The target is an HTH hxlR-type domain-containing protein from Arcobacteraceae.

Target sequence: MIHFEKRKIMVSLNGKVYECPSKIPLDLVDDKWKFLILWNLAFKALRISELSEKISDISQRTLSRKLKALEEVSLVKRVVFAEVPPRVEYSLTIHGERLLEVFEMMSKWGEQYAKEMDAII

Starting minibinder: SSQAATLGRLFARFFELARKARGKELSPEAEDIFDEIQRNFEKYSETGDSKYADRVEELEDKLEKLLN

Predicted structure:
Amino acid sequence: MIHFEKRKIMVSLNGKVYECPSKIPLDLVDDKWKFLILWNLAFKALRISELSEKISDISQRTLSRKLKALEEVSLVKRVVFAEVPPRVEYSLTIHGERLLEVFEMMSKWGEQYAKEMDAII
Amino acid sequence: SSQAATLGRLFARFFELARKARGKELSPEAEDIFDEIQRNFEKYSETGDSKYADRVEELEDKLEKLLN
Repeated sequence: MIHFEKRKIMVSLNGKVYECPSKIPLDLVDDKWKFLILWNLAFKALRISELSEKISDISQRTLSRKLKALEEVSLVKRVVFAEVPPRVEYSLTIHGERLLEVFEMMSKWGEQYAKEMDAII
Repeated sequence: SSQAATLGRLFARFFELARKARGKELSPEAEDIFDEIQRNFEKYSETGDSKYADRVEELEDKLEKLLN
């Protein structure tokens, strides 16, 4: 029997190689803190203090670290306004905004799945 | 669970409304409603008390009318 090697489709992004592009969003938003940050930024730019107030139980160090990670992958942008003292806000980039469409679809799928599991159990 | 199904429904609608709002300037009223939705989501997630889910649904109805 002749075994054919599967052609490998490789995507290189942010210093990582992906066999499947669908893994990119899963890797970029890989914990609840990153999800909650994006969720709270869905409608408007926020200061880090406002995010800290909206996300229960996150330490300021963890919040700062997650914001930096999201900025490094271009899901979030940091904007400095010239005031005294300077005002710093975080907002979604176009990539972050597009990810909202993915979250919407996941939530719709999750609703249907949960209803079906409740009906069986 | 029933809480998981309720959260899934309310999150899906929240993200839909956020998508509809994208590219628009939000009025102060719309921003206040979004903030209140997020606060009630957190309370529902923490407590499981259906009054918070009921409030989110009410606010999402109001926000949808405001965005249309």

All structures and shifts in binding described here were computed, and none was checked by experiment.

## Mutant 1: D35E

D35E left predicted affinity essentially unchanged. In the binder's second helix, Asp35 had formed salt bridges with the target's Lys44 and Lys54. The longer glutamate only grazed them, and binder Gln38 lost its hydrogen bond to Lys54. Keeping a negative charge nearby may have been enough. The starting design remained the best so far.

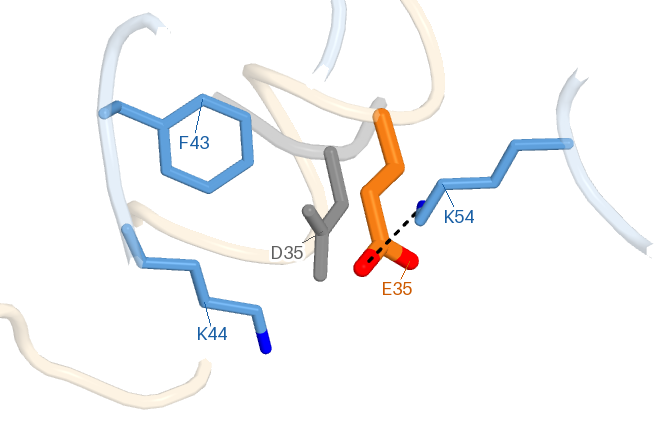
D35E beside target Phe43, Lys44 and Lys54, with the old side chain in gray, the new one in orange and target residues in blue. Dashes in these pictures mark polar contacts in a single prediction; the text follows the consensus of the predictions, so the two can differ.

## Mutant 2: R9N+R19E+E42Y

Predicted affinity decreased with R9N+R19E+E42Y. In the binder's first helix, Arg9 had rested against target Glu111, and Arg19 had paired with target Glu104. In the second, Glu42 had hydrogen-bonded to target Ser56. The mutant could not be placed reliably. A glutamate at position 19 would plausibly repel its acidic neighbors, but any of the three mutations could have contributed.

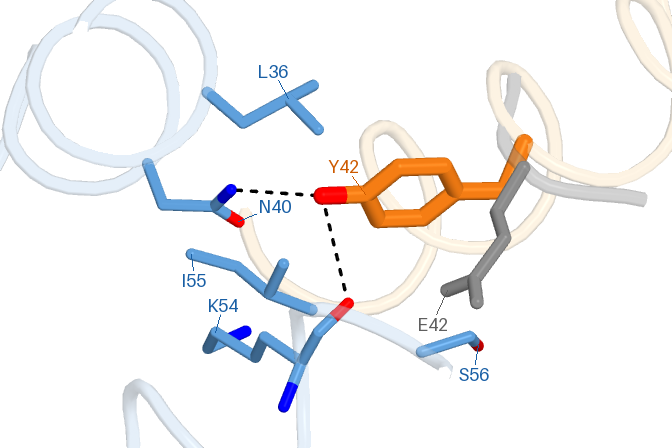
E42Y with target Leu36, Asn40, Lys54, Ile55 and Ser56.

## Mutant 3: E16K

E16K increased predicted affinity. Glu16, in the binder's first helix, had held a negative charge close to the target's Glu104. Lysine packed against that same residue, and binder Arg19 gained a contact with target Leu100. Relief of charge repulsion is the likely explanation. This became the best design so far, and Lys16 was carried forward.

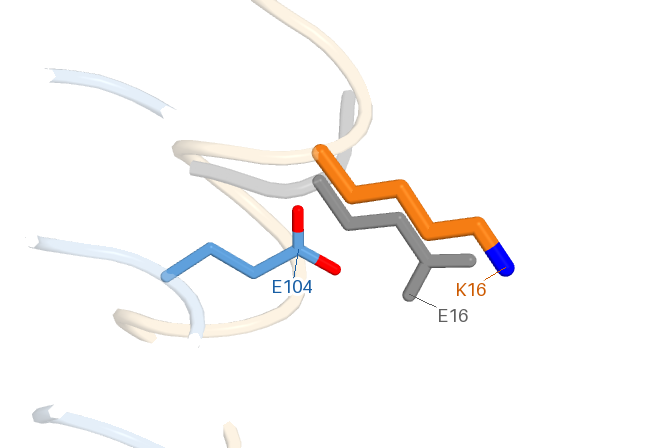
E16K next to target Glu104.

## Mutant 4: R19K

R19K caused a large decrease in predicted affinity. Binder Arg19 had lain against target Leu100 while forming salt bridges with both Glu101 and Glu104. The lysine version had no dependable modelled position. Since the charge was preserved, the result suggests that arginine's reach and broad guanidinium group matter for engaging both carboxylates.

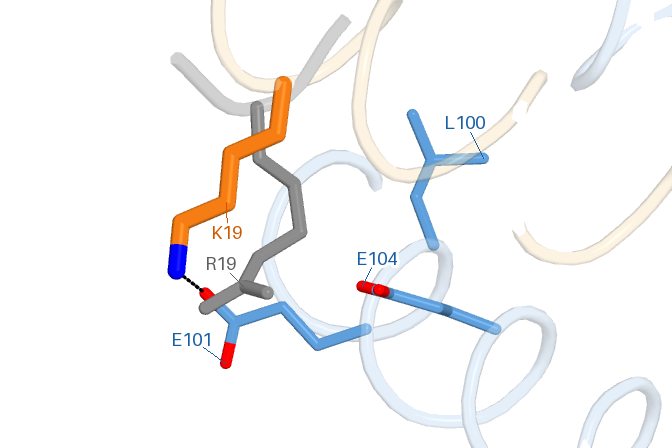
R19K with target Leu100, Glu101 and Glu104.

## Mutant 5: A4V+K16S+E42I

Combining A4V+K16S+E42I lowered predicted affinity. Binder Ala4 had only brushed target Ala114, while Lys16 had contacted target Glu104 and Glu42 had hydrogen-bonded to target Ser56. The new contacts were uncertain. Losing the positive charge near Glu104 may have hurt, though this mutant could not separate the three effects.

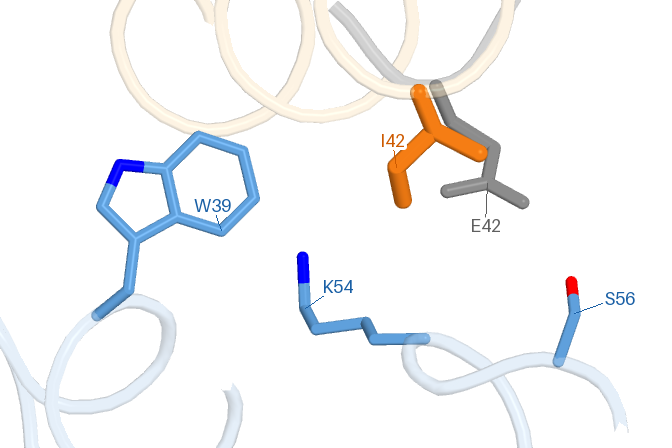
E42I near target Trp39, Lys54 and Ser56.

## Mutant 6: G8S+R19Y+R22N

With G8S+R19Y+R22N, predicted affinity fell sharply. Arg22, in the binder's loop, had formed a salt bridge with target Glu97, touched Leu92 and hydrogen-bonded to the backbone of Leu41 and Ala42. Binder Gly8 had made only glancing contact. No reliable complex emerged, but removing both Arg19 and Arg22 probably left the target's acidic patch without its partners.

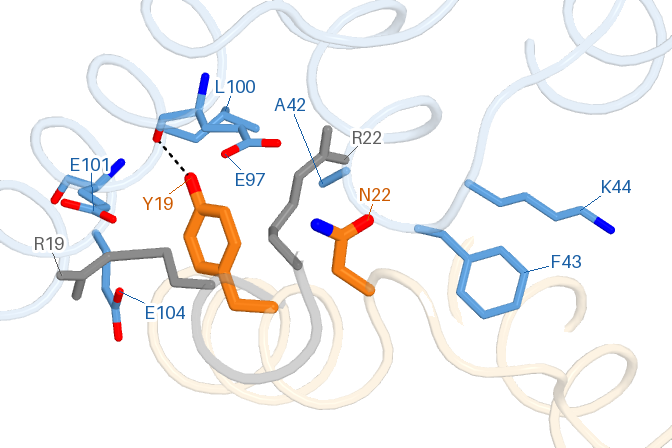
R22N and R19Y among target Ala42, Phe43, Lys44, Glu97, Leu100, Glu101 and Glu104.

## Mutant 7: S1R

S1R made no appreciable difference to predicted affinity. Ser1, at the binder's tip, had scarcely reached target Asp118, and arginine found no lasting contact. A charge on a presumably mobile chain end seemed to offer little, and the mutation was not kept.

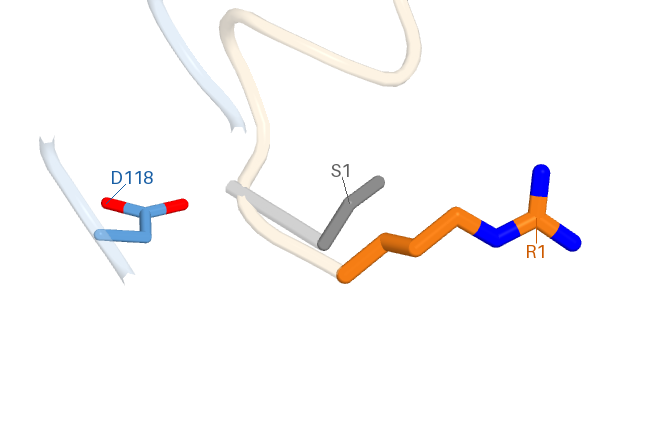
S1R near target Asp118.

## Mutant 8: G8A+K16R+R19L

A large drop in predicted affinity followed G8A+K16R+R19L. How this mutant sat on the target was unclear. Leucine could not reproduce binder Arg19's salt bridges to target Glu101 and Glu104, a likely cost given the R19K result. The added methyl at position 8 and the bulkier side chain at 16 may also have played a part.

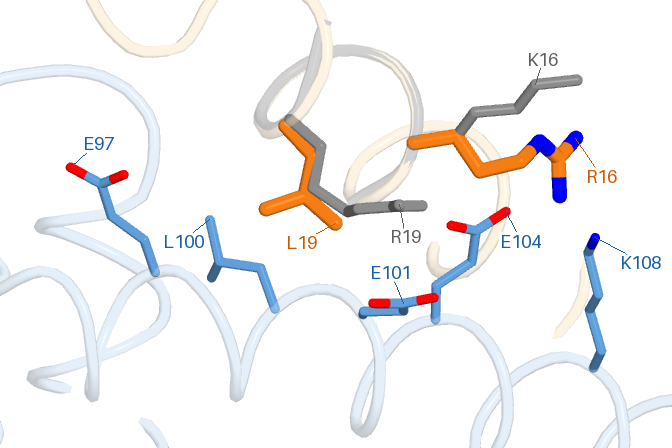
R19L and K16R, overlaid on the earlier design's pose, with target Glu97, Leu100, Glu101, Glu104 and Lys108.

## Mutant 9: R9D

R9D decreased predicted affinity. Binder Arg9 had packed against target Glu111, so the mutation reversed a charge right beside an acidic residue. Repulsion is a reasonable inference, although the modelled arrangement was too uncertain to show where the aspartate went.

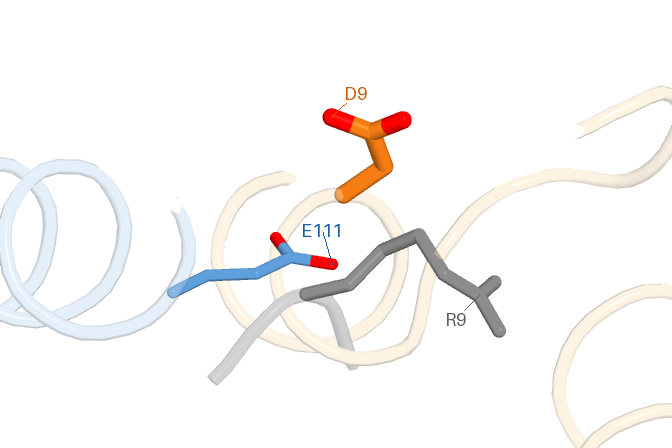
R9D beside target Glu111.

## Mutant 10: F14I+R22L+E42Y

Predicted affinity dropped steeply for F14I+R22L+E42Y. Binder Phe14 had packed against target Trp39 and Ala42, Arg22 had tied the loop to target Glu97, and Glu42 had bonded to target Ser56. The replacements could not be located with confidence. Losing an aromatic face and the loop's polar contacts together may explain the result.

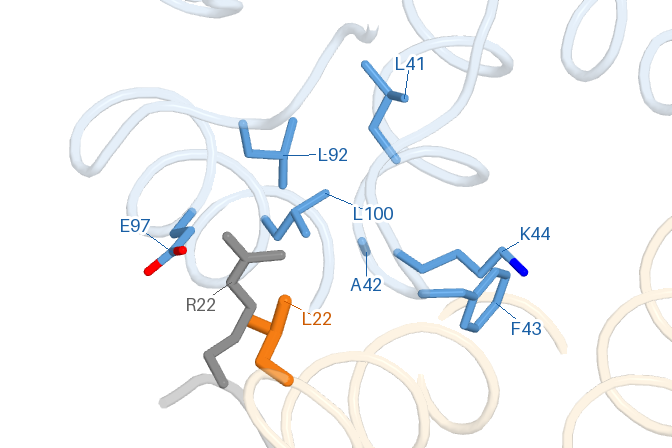
R22L with target Leu41, Ala42, Phe43, Lys44, Leu92, Glu97 and Leu100.

## Mutant 11: A5E+G8K+K16R

A5E+G8K+K16R greatly reduced predicted affinity. Binder Ala5 had sat against target Ala114, and Gly8 had skimmed target Ser107, Lys108 and Glu111. Long, charged side chains may not fit where the helices pass so closely. That remains tentative, since no trustworthy placement was found and position 16 changed too.

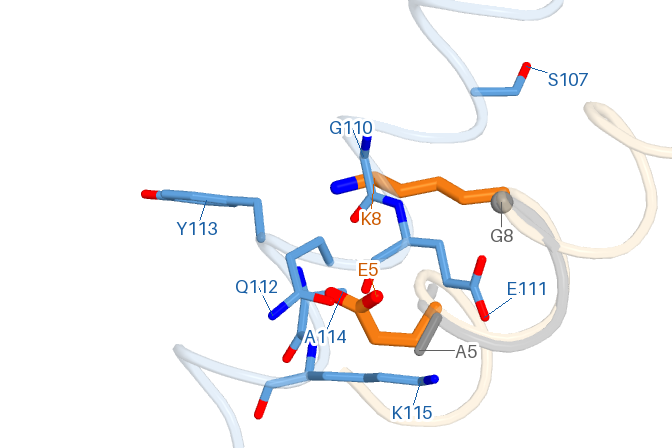
A5E and G8K, overlaid on the earlier design's pose, with target Ser107 and Gly110 through Lys115.

## Mutant 12: A5L+F15L+E31R

For A5L+F15L+E31R, the decrease in predicted affinity was large. Binder Phe15 had nestled among the target's Phe35, Trp39, Leu100, Phe103 and Glu104, while binder Glu31 had paired with target Lys44. With the new geometry unresolved, the lost ring, the reversed charge and the extra bulk at position 5 were all plausible causes.

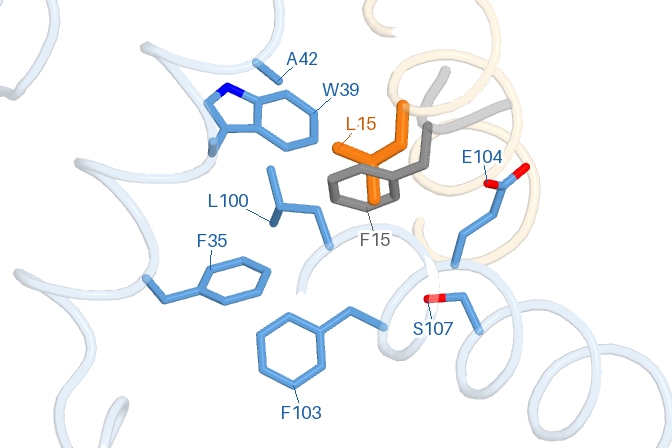
F15L among target Phe35, Trp39, Ala42, Leu100, Phe103, Glu104 and Ser107.

## Mutant 13: D35N

Predicted affinity went down with D35N. Binder Asp35 had formed a salt bridge with target Lys54, and the asparagine's contacts could not be established. Glutamate had been tolerated here in the starting design, so negative charge appeared to matter more than exact length. The E16K mutant was still the best design so far.

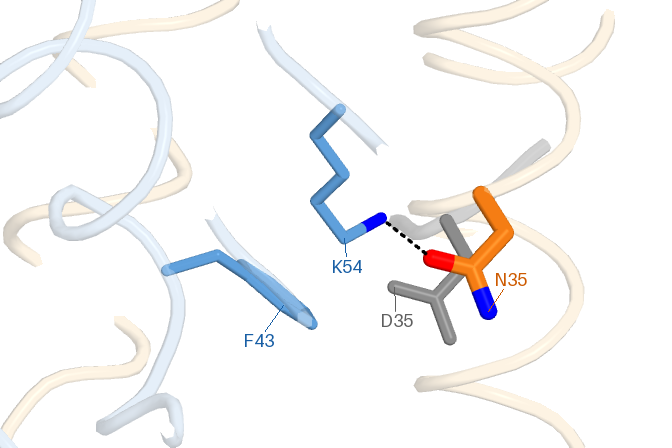
D35N beside target Phe43 and Lys54.

## Mutant 14: F11N+E31I+F41I

F11N+E31I+F41I produced a large increase in predicted affinity. Binder Phe11 and Phe41 had both packed against target Trp39. Now Asn11 hydrogen-bonded to it, while Ile41 maintained the packing. Ile31 gave up the salt bridge to target Lys44 and made only faint contact.

Elsewhere, binder Phe14 and Asp35 gained contacts with target Phe43, and binder Ser1 gained a backbone hydrogen bond to target Asp118, though Arg22 lost its bond to target Leu41. Replacing two bulky rings may have let the binder settle better around Trp39, but no single mutation can take the credit. All three joined Lys16 in the best design so far.

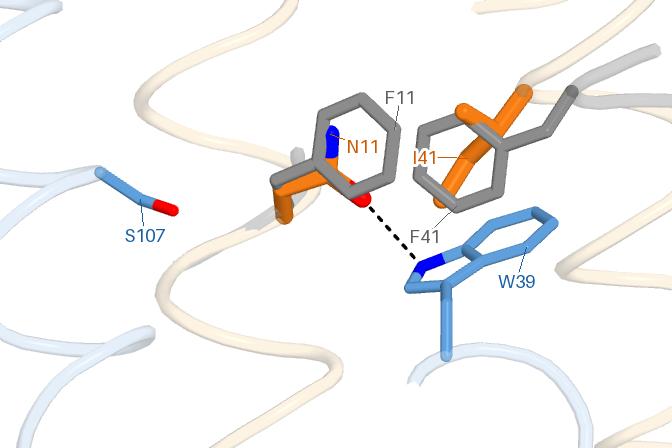
F11N and F41I with target Trp39 and Ser107.

## Mutant 15: F15V

F15V sharply decreased predicted affinity. Binder Phe15 had occupied the largely hydrophobic pocket lined by target Phe35, Trp39, Leu100 and Phe103. The mutant yielded no convincing complex. Valine is probably too short to fill that space, which would also fit the earlier result for the mutant containing F15L.

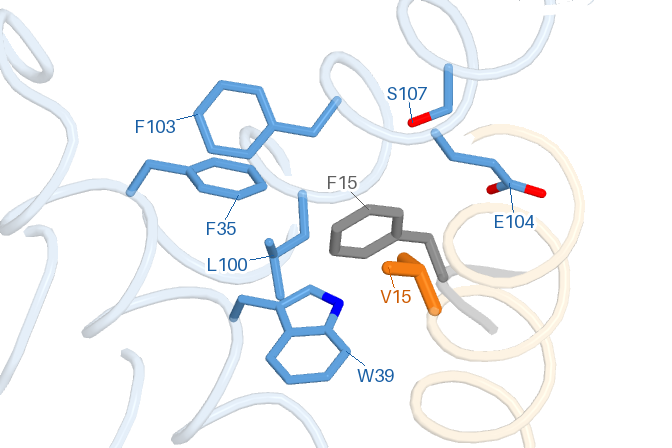
F15V among target Phe35, Trp39, Leu100, Phe103, Glu104 and Ser107.

## Mutant 16: E42I

On its own, E42I raised predicted affinity. By this stage binder Glu42 lay against target Trp39, and isoleucine kept that contact. The contacts alone did not explain the gain, though a nonpolar side chain may suit the indole ring better. E42I was carried into the best design so far. Its benefit had not shown in mutant 5, where both the background and the accompanying mutations differed.

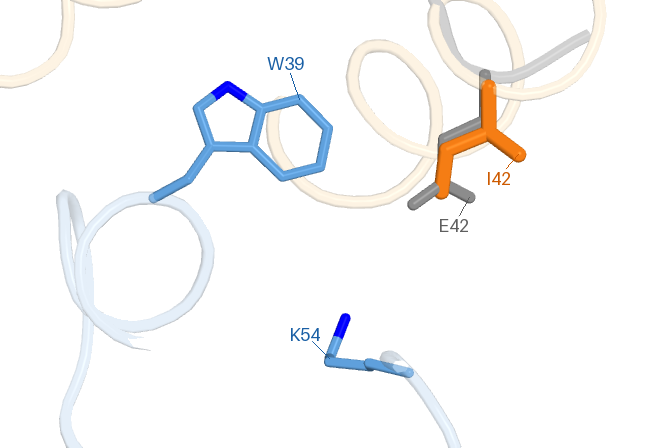
E42I beside target Trp39 and Lys54.

## Mutant 17: A5I

Predicted affinity was much lower with A5I. Binder Ala5 had lightly touched target Glu111, Ala114 and Lys115, and isoleucine packed against the latter two. However, the salt bridges from binder Arg9 to target Glu111 and from Arg19 to target Glu101 disappeared, as did Arg22's contact with target Leu100. The added bulk may have nudged the helix out of position.

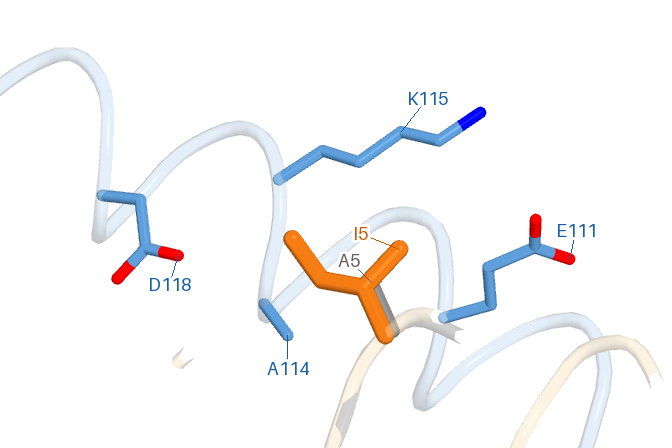
A5I with target Glu111, Ala114, Lys115 and Asp118.

## Mutant 18: R9N+K16H+Q38Y

R9N+K16H+Q38Y led to a steep decrease in predicted affinity. Binder Asn9 traded a salt bridge with target Glu111 for a hydrogen bond, and His16 hydrogen-bonded to target Glu104. Tyr38 bonded to target Asn40 and the Lys54 backbone, but gave up glutamine's bond to the backbone of target Trp39.

Binder Asn11 also lost its hydrogen bond to Trp39, while Phe14 and Arg22 lost contact with target Ala42 and Leu92, respectively. The new bonds apparently could not offset the reduced positive charge and altered fit, though the mutations' separate shares are unknown.

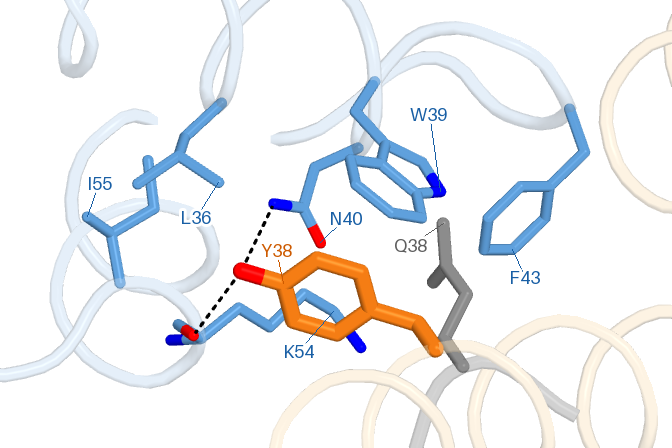
Q38Y among target Leu36, Trp39, Asn40, Phe43, Lys54 and Ile55.

## The resulting design

The best design overall was mutant 16, carrying F11N+E16K+E31I+F41I+E42I. Its predicted affinity was far higher than the starting design's, and its interface was modelled with confidence.

Final sequence: SSQAATLGRLNARFFKLARKARGKELSPEAIDIFDEIQRNIIKYSETGDSKYADRVEELEDKLEKLLN

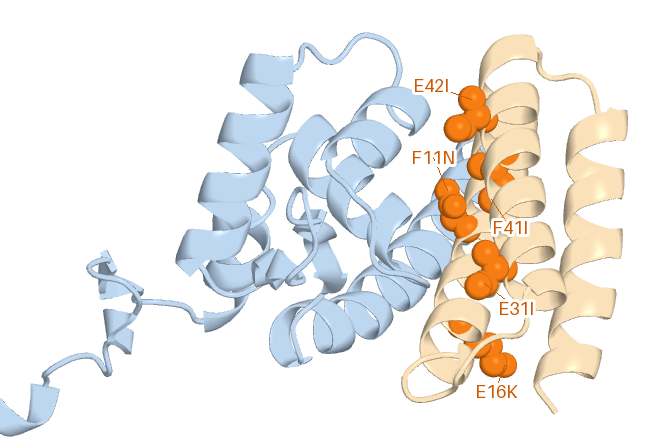
The final complex, with the target in pale blue, the binder in pale orange and side chains that differ from the start as orange spheres.

## What this target wants

The predictions favor a binder that fills the target's hydrophobic pocket with Phe15 and surrounds target Trp39 with mixed chemistry: packing from binder Phe14, Ile41 and Ile42, and hydrogen bonds from Asn11 and Gln38. Binder Phe34 helps cover target Phe43.

They also favor matching charges. The target's Glu97, Glu101, Glu104 and Glu111 are met by binder Arg9, Lys16, Arg19 and Arg22, with arginine specifically preferred at 19. An acidic side chain at binder position 35 suits target Lys44 and Lys54.

The changes to avoid, by these predictions, are shrinking binder Phe15, replacing Arg19, neutralizing position 35, placing acids opposite the target's glutamates and adding bulk at position 5 or, less certainly, position 8.